# Fitting a nanobody to a strand and helix on a carboxylesterase

A site that combines exposed backbone, greasy side chains and acidic edges poses a mixed chemical problem: a binder must cover the hydrophobic surface without burying polar groups that lack partners. Here that site lies on a pimeloyl-ACP methyl ester carboxylesterase from Janibacter, and the binder is a nanobody. All structures and binding changes below come from computation, not experiment.

Target sequence: MTDDLTRPVALIGTDPGTPPPGMTTITVSGDDRDQSADSAAVQLAEAAHVVAIGADAPGALSLAARHVEHVVSLVLVDPDVRLDDPVHLTTMDAVTVPTLVIASAPTPDHPVEEAQSIAGGIDNGVFVIIDGSEAPTLVNRPASVIEWASAFMSIAEGLAEARNDLITTVDKS

Starting nanobody: QVQLVESGGGLVQVGGSLRLSCVVSGSIFSKNFMGWYRQAPGKRREMVADILSNGRTSYAGSVKGRFTISRDNAKKTSYLQMNNVKPEDTGVYYCRLLSYGFYWGQGTQVTVSS

Folding the sequences together gives this model.
């Protein structure tokens, strides 16, 4: 539960499923990462913490890069990206929001290079490993994912106090 | 202005121990991340350990059980205790802070000799 957050938490994806408590889902559409990002941006009524899992990570990265006013922070769980893709590399260079990457490592030898490289390619990236667990990490270790993500999001909200660009809910006045 | 100053690096024999410290000067939020990352020549910087302001930790698989991250919030300091070091632990160790901004230290060299 993300009780001390003042911004919404949105799980975005093409088939995001049932979100953990305290998150809402945004189902994205589109043929590529940029169209998925545009789909998410239209649906975000106010700036949010954005969570994406697996193959939905490229769209979430594009959202953070191209629609920064919609994104307070970015959390990628078990991201599935191609690190040798020039479009991905350009997208990572453009991400300025606090970004947390979470991966499982069921054994010390488990490869985490893809997730580590995403976090390392983003200036404000942080990498967290949940050991003794297998992907999908949000299914197998939901409490651990929520604990790290909510703590990170709380820090990101403190950082966001200096931002004047974040979209807000349409004023009812 | 926030500055991060690492200390404690140097030469250590395989199987030995070394303790790194990182002192933060300047104002930081009470809720923050500190961490240690490392970089070997020709490789990308990789995560070693993270610690939240509430004490929760995470470790790279290659160091778990051998390295311990800790912090002293009153001193605004993080520590990396490196035990049973291996040649692959050689590199420049950077402390990291996520607070009012995203900060790196200048790095401290750790060299593991056989």
């Amino acid at each position: 539960m993300t009780d001390d957050l003042t911004r919404p938490v949105a799980l975005i994806g093409t088939d995001p499923g049932t979100p953990p408590p305290g998150m809402t889902t945004i189902t994205v559409s589109g043929d590529d990462r940029d169209q998925s990002a545009d789909s998410a941006a239209v649906q975000l009524a106010e700036a949010a913490h954005v969570v994406a899992i697996g193959a939905d990570a490229p769209g979430a990265l594009s959202l953070a890069a191209r629609h920064v006013e919609h994104v307070v922070s970015l959390v990628l769980v078990d991201p599935d990206v191609r690190l040798d893709d020039p479009v991905h590399l350009t997208t990572m260079d453009a991400v300025t929001v606090p970004t947390l990457v979470i991966a499982s490592a069921p054994t010390p030898d488990h490869p985490v290079e893809e997730a580590q490289s995403i976090a390392g390619g983003i200036d404000n990236g942080v990498f967290v490993i949940i050991d003794g667990s297998e992907a999908p990490t949000l299914v197998n270790r939901p409490a651990s994912v929520i604990e790290w993500a909510s703590a990170f999001m709380s820090i990101a909200e403190g950082l966001a106090e200096a931002r004047n660009d974040l979209i807000t809910t349409v004023d009812k006045s | 202005q926030v500055q991060l100053v690492e200390s404690g690096g140097g030469l250590v024999q395989v199987g030995g121990s070394l303790r790194l410290s990182c002192v933060v000067s300047g104002s930081i939020f009470s809720k923050n991340f500190m961490g240690w990352y490392r970089q070997a020549p020709g490789k990308r910087r990789e995560m070693v350990a993270d610690i939240l302001s509430n004490g929760r930790t995470s470790y790279a698989g290659s160091v778990k059980g051998r390295f311990t991250i800790s912090r002293d919030n009153a001193k605004k300091t993080s520590y990396l205790q490196m035990n049973n070091v291996k040649p692959e632990d050689t590199g420049v160790y950077y402390c990291r802070l996520l607070s009012y901004g995203f900060y790196w230290g200048q790095g401290t060299q750790v060299t593991v000799s056989s």

Numbering runs sequentially along each chain, without an antibody scheme. The target offers a strand from G125 to I129, preceded by D123 and N124, and a helical face carrying W148, A151, F152, I155 and L159. Mutations are always in the binder, and the residues they contact are the target's. Each variant is built on and compared with the reference, the best design so far.

## CDR2 and CDR3 along the strand and helix

T57V/S99F changes two peripheral residues: T57 grazes W148 and S99 grazes L159. Predicted affinity decreases. V57 remains marginal, F99 only brushes I155, and binder Y100 replaces F29 against G158. The added hydrophobic surface apparently finds little to cover.

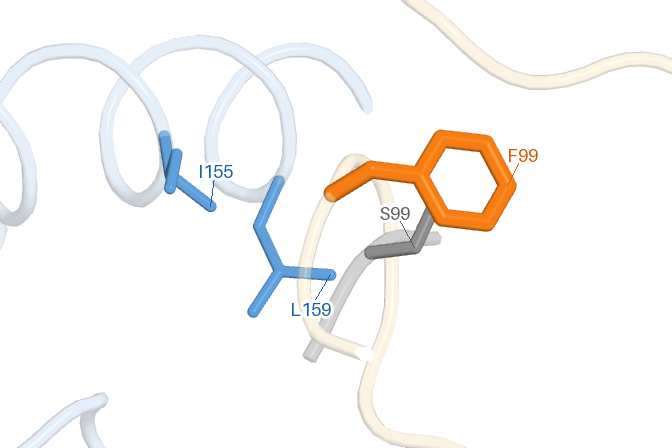
S99F near target I155 and L159, with the old side chain gray, the new one orange and target residues blue. Each close-up shows one of several predicted models, with close polar atoms joined by dashes; only those that persist from model to model count as bonds in the text.

In S58W/Y100I, the original serine hydrogen-bonds to the I129 backbone and rests against W148, while Y100 skims L159. The modelled interface is much less stable. No reliable pose emerges; tryptophan may be too large for the serine's place, though Y100I could contribute.

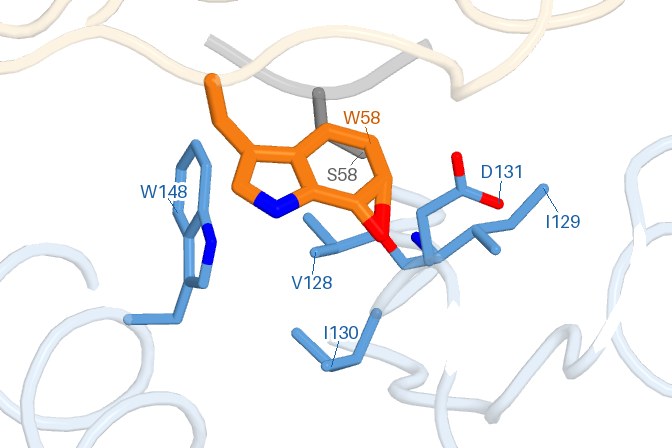
S58W beside target V128, I129, D131 and W148.

S99Y/F102L alters the lightly engaged S99 and a phenylalanine lying against P98, N124 and L159. Predicted affinity is reduced. Y99 finds no steady partner, and L102 no longer reaches P98. Binder M47 gains a backbone hydrogen bond to Q116, but F29 leaves G158 and R56 fits less closely against E147, suggesting a net loss of packing.

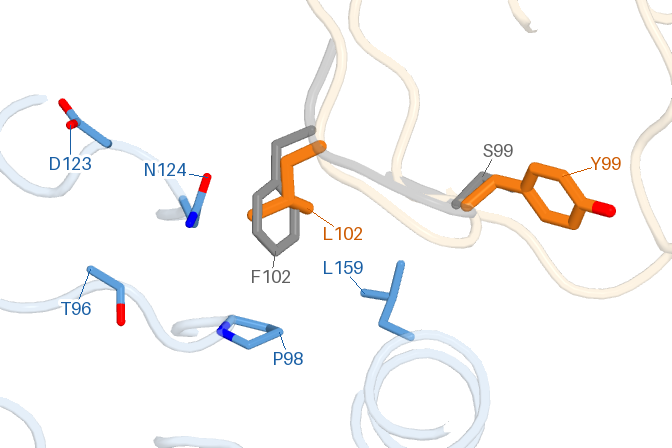
F102L and S99Y with target P98, N124 and L159.

D50S/S58T replaces an aspartate loosely touching F127, V128 and W148, along with the serine bonded to I129. The model would expect greatly diminished binding. It cannot place the binder with confidence. Threonine retains a hydroxyl, so either its extra methyl group or the change at 50 may be poorly tolerated.

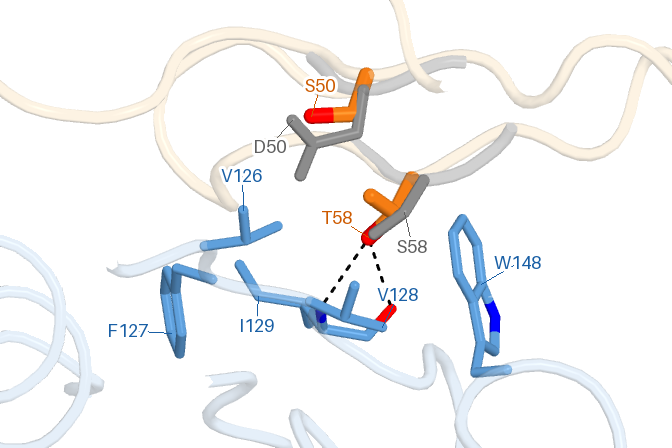
S58T and D50S facing target V126 to I129 and W148.

L52I/F102I changes the leucine against W148 and A151 and the phenylalanine against P98, N124 and L159. Predicted affinity falls sharply. I52 keeps its partners, while I102 loses P98 and binder F29 loses G158. These modest changes do not explain so large a drop.

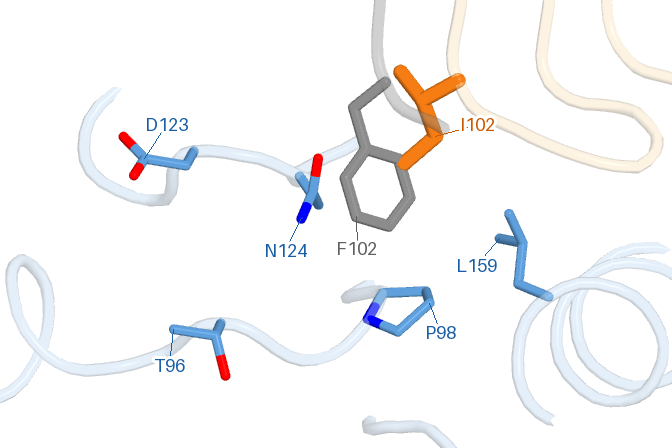
F102I among target P98, D123, N124 and L159.

S99I/G101L enlarges two CDR3 residues that only skim L159. The modelled interface is far less stable. Neither new side chain makes more than glancing contact, and binder F102 loses L159. Added bulk, or the loss of glycine's flexibility, may distort the loop.

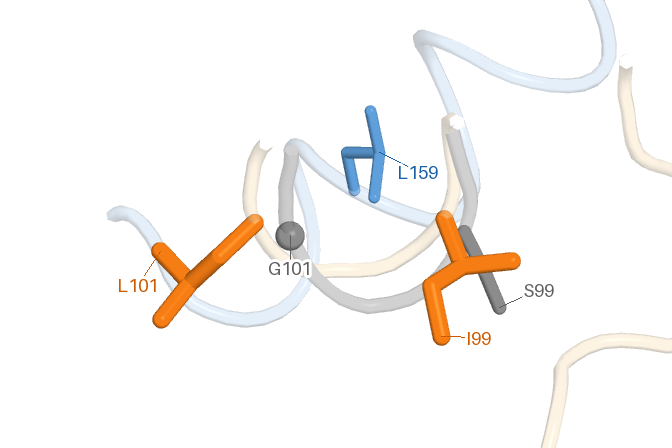
G101L and S99I near target L159.

## CDR1 and the surface around W148

K31M/S99V replaces a lysine salt-bridged to D4 and the serine near L159. Predicted affinity is reduced. M31 has no steady partner, V99 merely brushes I155, and binder F29 leaves G158. An ion pair seems to have been given up with no packing in return.

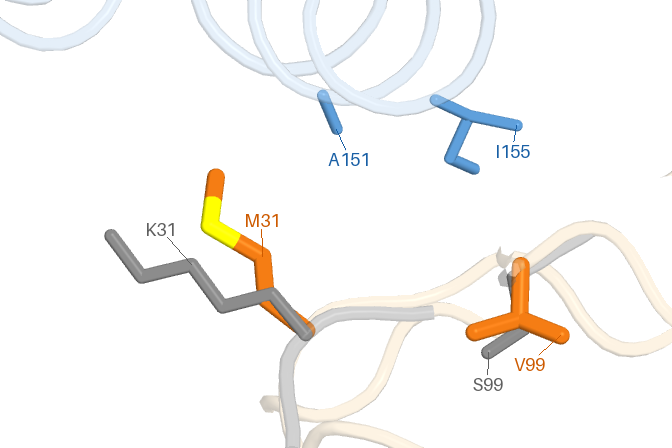
K31M and S99V near target A151 and I155, with the old binder laid onto the new pose.

F29K/F33E/D50S changes F29 against G158, the loosely engaged D50, and F33, which sits among V126, W148, F152 and I155. The model would expect much weaker binding. The pose becomes uncertain. Burying glutamate in that hydrophobic patch is a likely cost, although it is not tested alone.

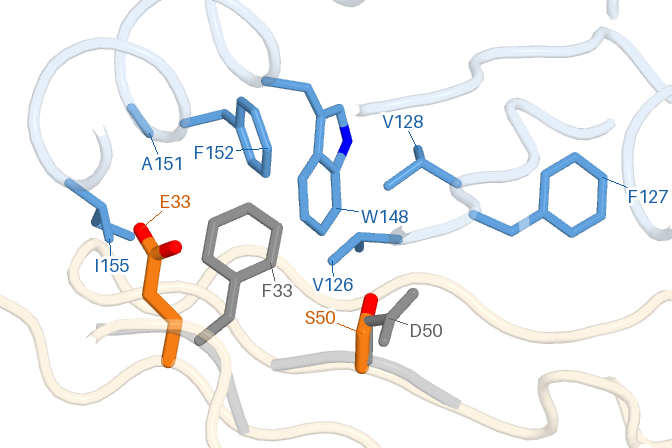
F33E and D50S with target V126, W148, F152 and I155, the variant laid onto the earlier design's pose.

S58G/F102I removes the serine side chain by I129 and W148 and the aromatic ring by P98, N124 and L159. Predicted affinity decreases steeply. No dependable pose remains. F102I has already appeared in a poor variant, so the damage cannot be assigned to glycine alone.

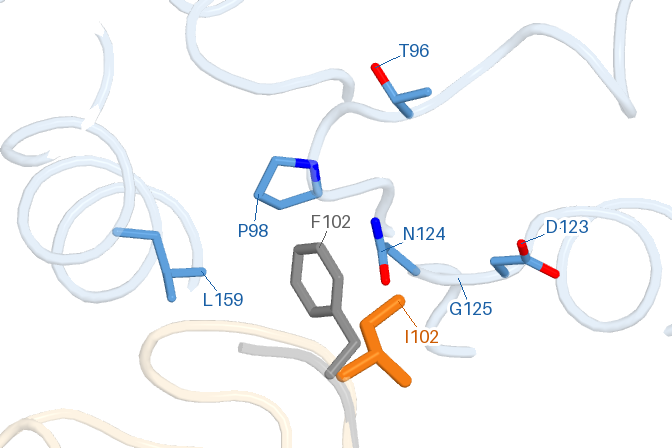
F102I near target P98, N124 and L159, the variant laid onto the earlier design's pose.

D50V/R56P removes two charges: D50 lies loosely by F127, V128 and W148, while R56 lies against W148 and forms a salt bridge with E147. The modelled interface is more stable, and this variant becomes the reference. V50 meets V126, and P56 retains W148. Elsewhere, binder Y37 replaces R96 in bonding to the G125 backbone, and G61 bonds to Q116. Removing a carboxylate from greasy surroundings may outweigh the lost salt bridge, and proline may stiffen CDR2.

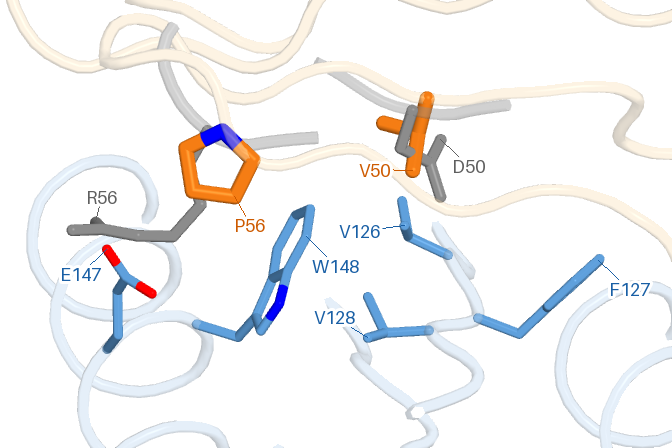
R56P and D50V with target V126, F127, V128, E147 and W148.

## The hydrophobic patch and the loop at D123

On this background, S99G/F102N changes a serine grazing I155 and L159 and the ring against P98, N124 and L159. Predicted affinity is greatly reduced. The binder has no well-defined placement, perhaps because glycine loosens CDR3 just as a packing contact is removed.

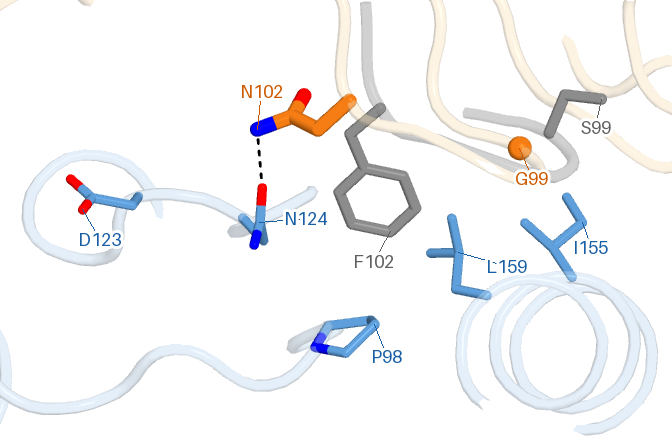
F102N and S99G near target P98, D123, N124, I155 and L159.

F33V/L52E alters F33, now against V126, W148, A151, F152 and I155, and L52, against W148 and A151. The model would expect severely diminished binding. It finds no convincing pose. Valine may underfill the patch, while glutamate brings charge to a nonpolar surface near acidic E147.

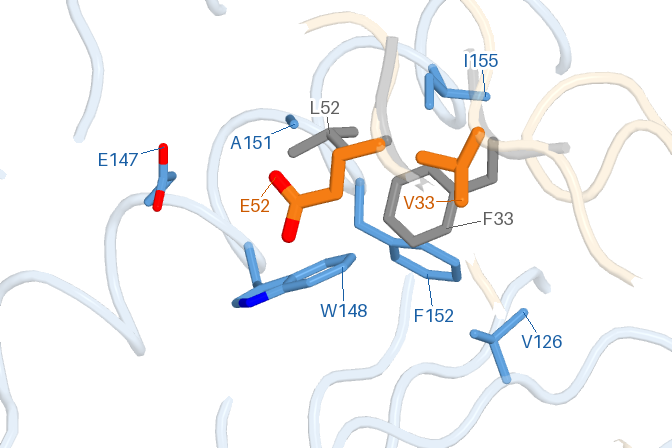
F33V and L52E with target V126, E147, W148, A151 and F152, the variant laid onto the earlier design's pose.

F33Y/S58L changes that same central ring and the serine, which now touches V128 while bonding to I129. Predicted affinity decreases greatly. Again the pose is unresolved. The tyrosine hydroxyl may lack a partner, and leucine cannot supply a side-chain hydrogen bond.

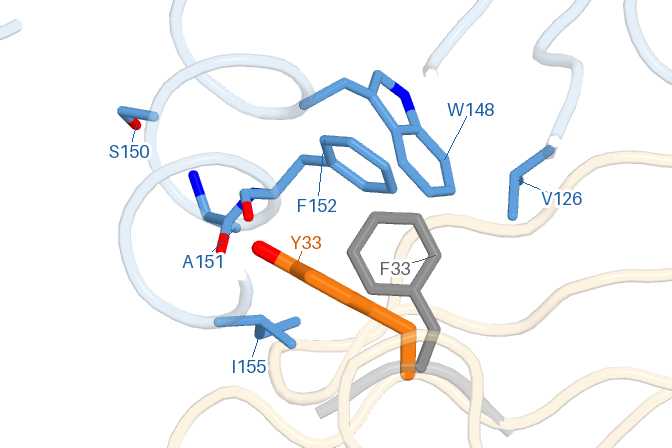
F33Y among target V126, W148, A151, F152 and I155, the variant laid onto the earlier design's pose.

L52P/F102N replaces the leucine on W148 and A151 and the phenylalanine on P98, N124 and L159. The interface is predicted to be more stable, so both mutations join the reference. The pose shifts: P52 stays on W148, N102 hydrogen-bonds to the D123 backbone, and binder K31 engages S154 and I155. Binder F29 returns to G158, while F33 loses A151. Because F102N fared badly alongside S99G, its effect appears to depend on the accompanying mutation.

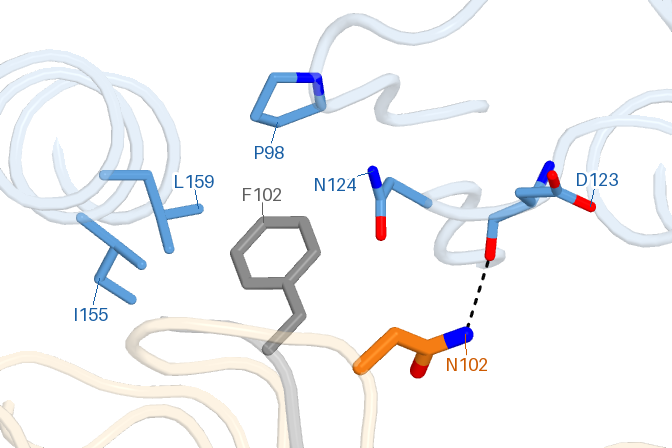
F102N beside target P98, D123, N124 and L159.

## CDR1 along the helix

K31R/S58G changes the lysine that bonds to S154 and lies on I155, plus the serine engaging V128, I129 and W148. Predicted affinity is sharply reduced. The binder moves, taking R31 to I122 and D123 and leaving G58 loosely near G158 and L159. Binder M47 loses Q116 and I129, and K64 loses its salt bridge to D131, suggesting that the grip along the strand has slipped.

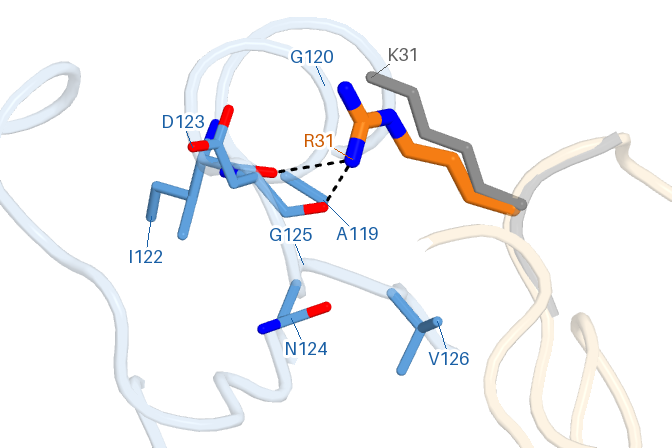
K31R near target I122, D123 and N124, with the old binder laid onto the new pose.

F29S/N32G/S99M alters F29 on G158 and two residues that only brush the helix, N32 at I155 and S99 at L159. The model would expect far weaker binding. S29 disengages, G32 and M99 stay marginal, and binder K31 loses S154 and I155, although Y100 gains L159. Glycine may loosen CDR1 enough to displace the lysine.

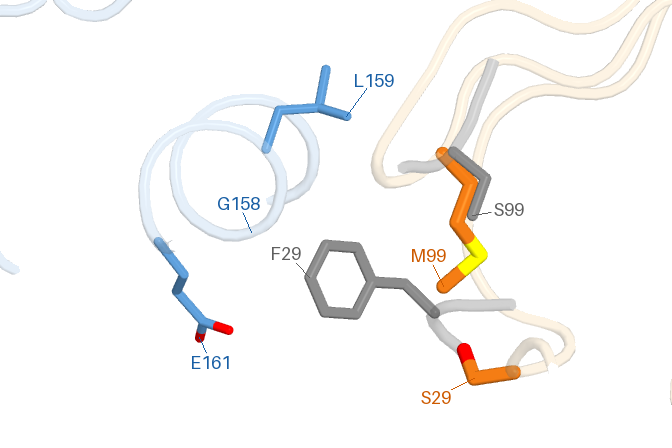
F29S and S99M near target G158, L159 and E161.

F29S/N102L replaces the ring on G158 and the asparagine bonded to D123. Predicted affinity falls steeply. S29 has no steady contact, and L102 lies against N124 without the hydrogen bond. Binder R96 also loses its bond to D123. Extra packing by V50 and L98 apparently cannot offset these polar losses.

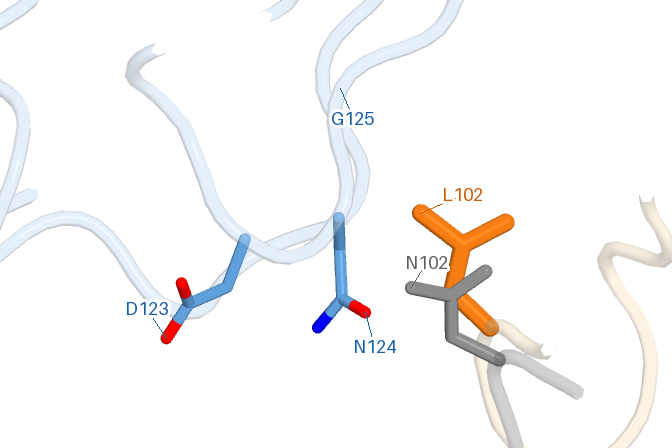
N102L beside target D123, N124 and G125.

F29S/F33L/I51K changes F29 on G158, F33, which in this pose rests on W148, and I51, which has no steady target contact. The modelled interface is more stable, making this the reference. L33 meets V126, while S29 and K51 stay clear of the target. Binder V50 gains W148, P52 gains A151, and K31 sits closer against S154. Leucine may let its neighbours settle while keeping the patch nonpolar, but no mutation is isolated. F29S is evidently tolerable here, which casts suspicion on its partners in the preceding two variants.

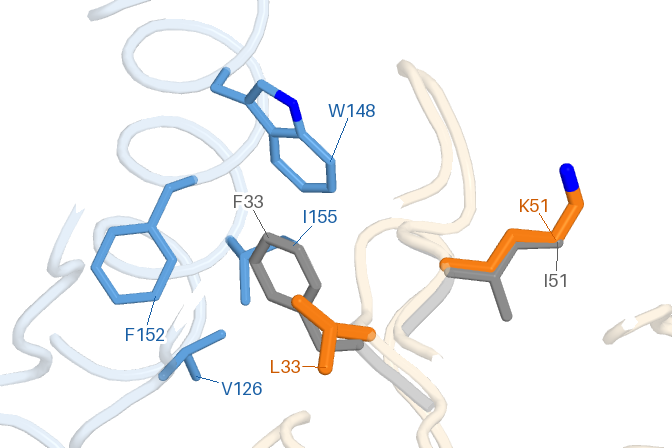
F33L and I51K with target V126, W148, F152 and I155.

## What the target asks of a binder

The best design overall carries F29S/F33L/D50V/I51K/L52P/R56P/F102N. It has a confidently modelled interface and is predicted to bind far better than the start.

Final nanobody: QVQLVESGGGLVQVGGSLRLSCVVSGSISSKNLMGWYRQAPGKRREMVAVKPSNGPTSYAGSVKGRFTISRDNAKKTSYLQMNNVKPEDTGVYYCRLLSYGNYWGQGTQVTVSS

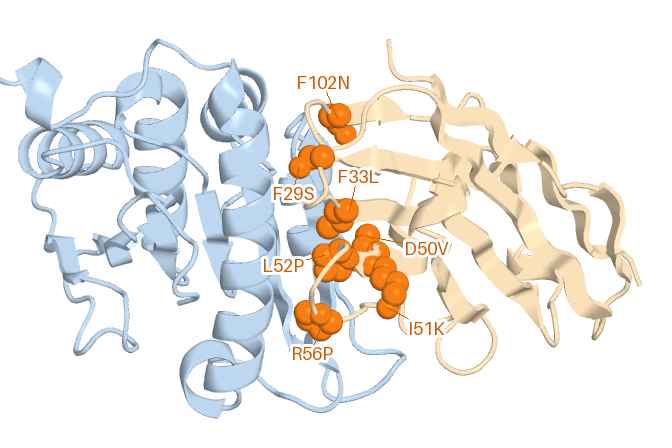
The final complex, with the target pale blue, the binder pale orange and side chains that differ from the start as orange spheres.

The predictions favor compact nonpolar side chains at the centre: binder L33 on target V126, and V50, P52 and P56 around W148. Binder M47 covers F127 and I129, and L98 covers L159.

Around that centre, they favor polar groups with definite partners. Binder S58 bonds to the I129 backbone, R96 to the backbone of D123 and G125, and N102 to that of D123. Binder R44 and K64 reach S117 and D131, while K31 lies along S154 and I155. The starting salt bridges to D4 and E147 appear dispensable.

The predictions argue against acidic residues facing the hydrophobic patch, and against leucine or isoleucine at binder position 102. They also favor keeping serine at 58 and 99, since every variant that replaces either fares worse. Those replacements always come with other mutations, so they are recurring warnings and fall short of proof about any single residue.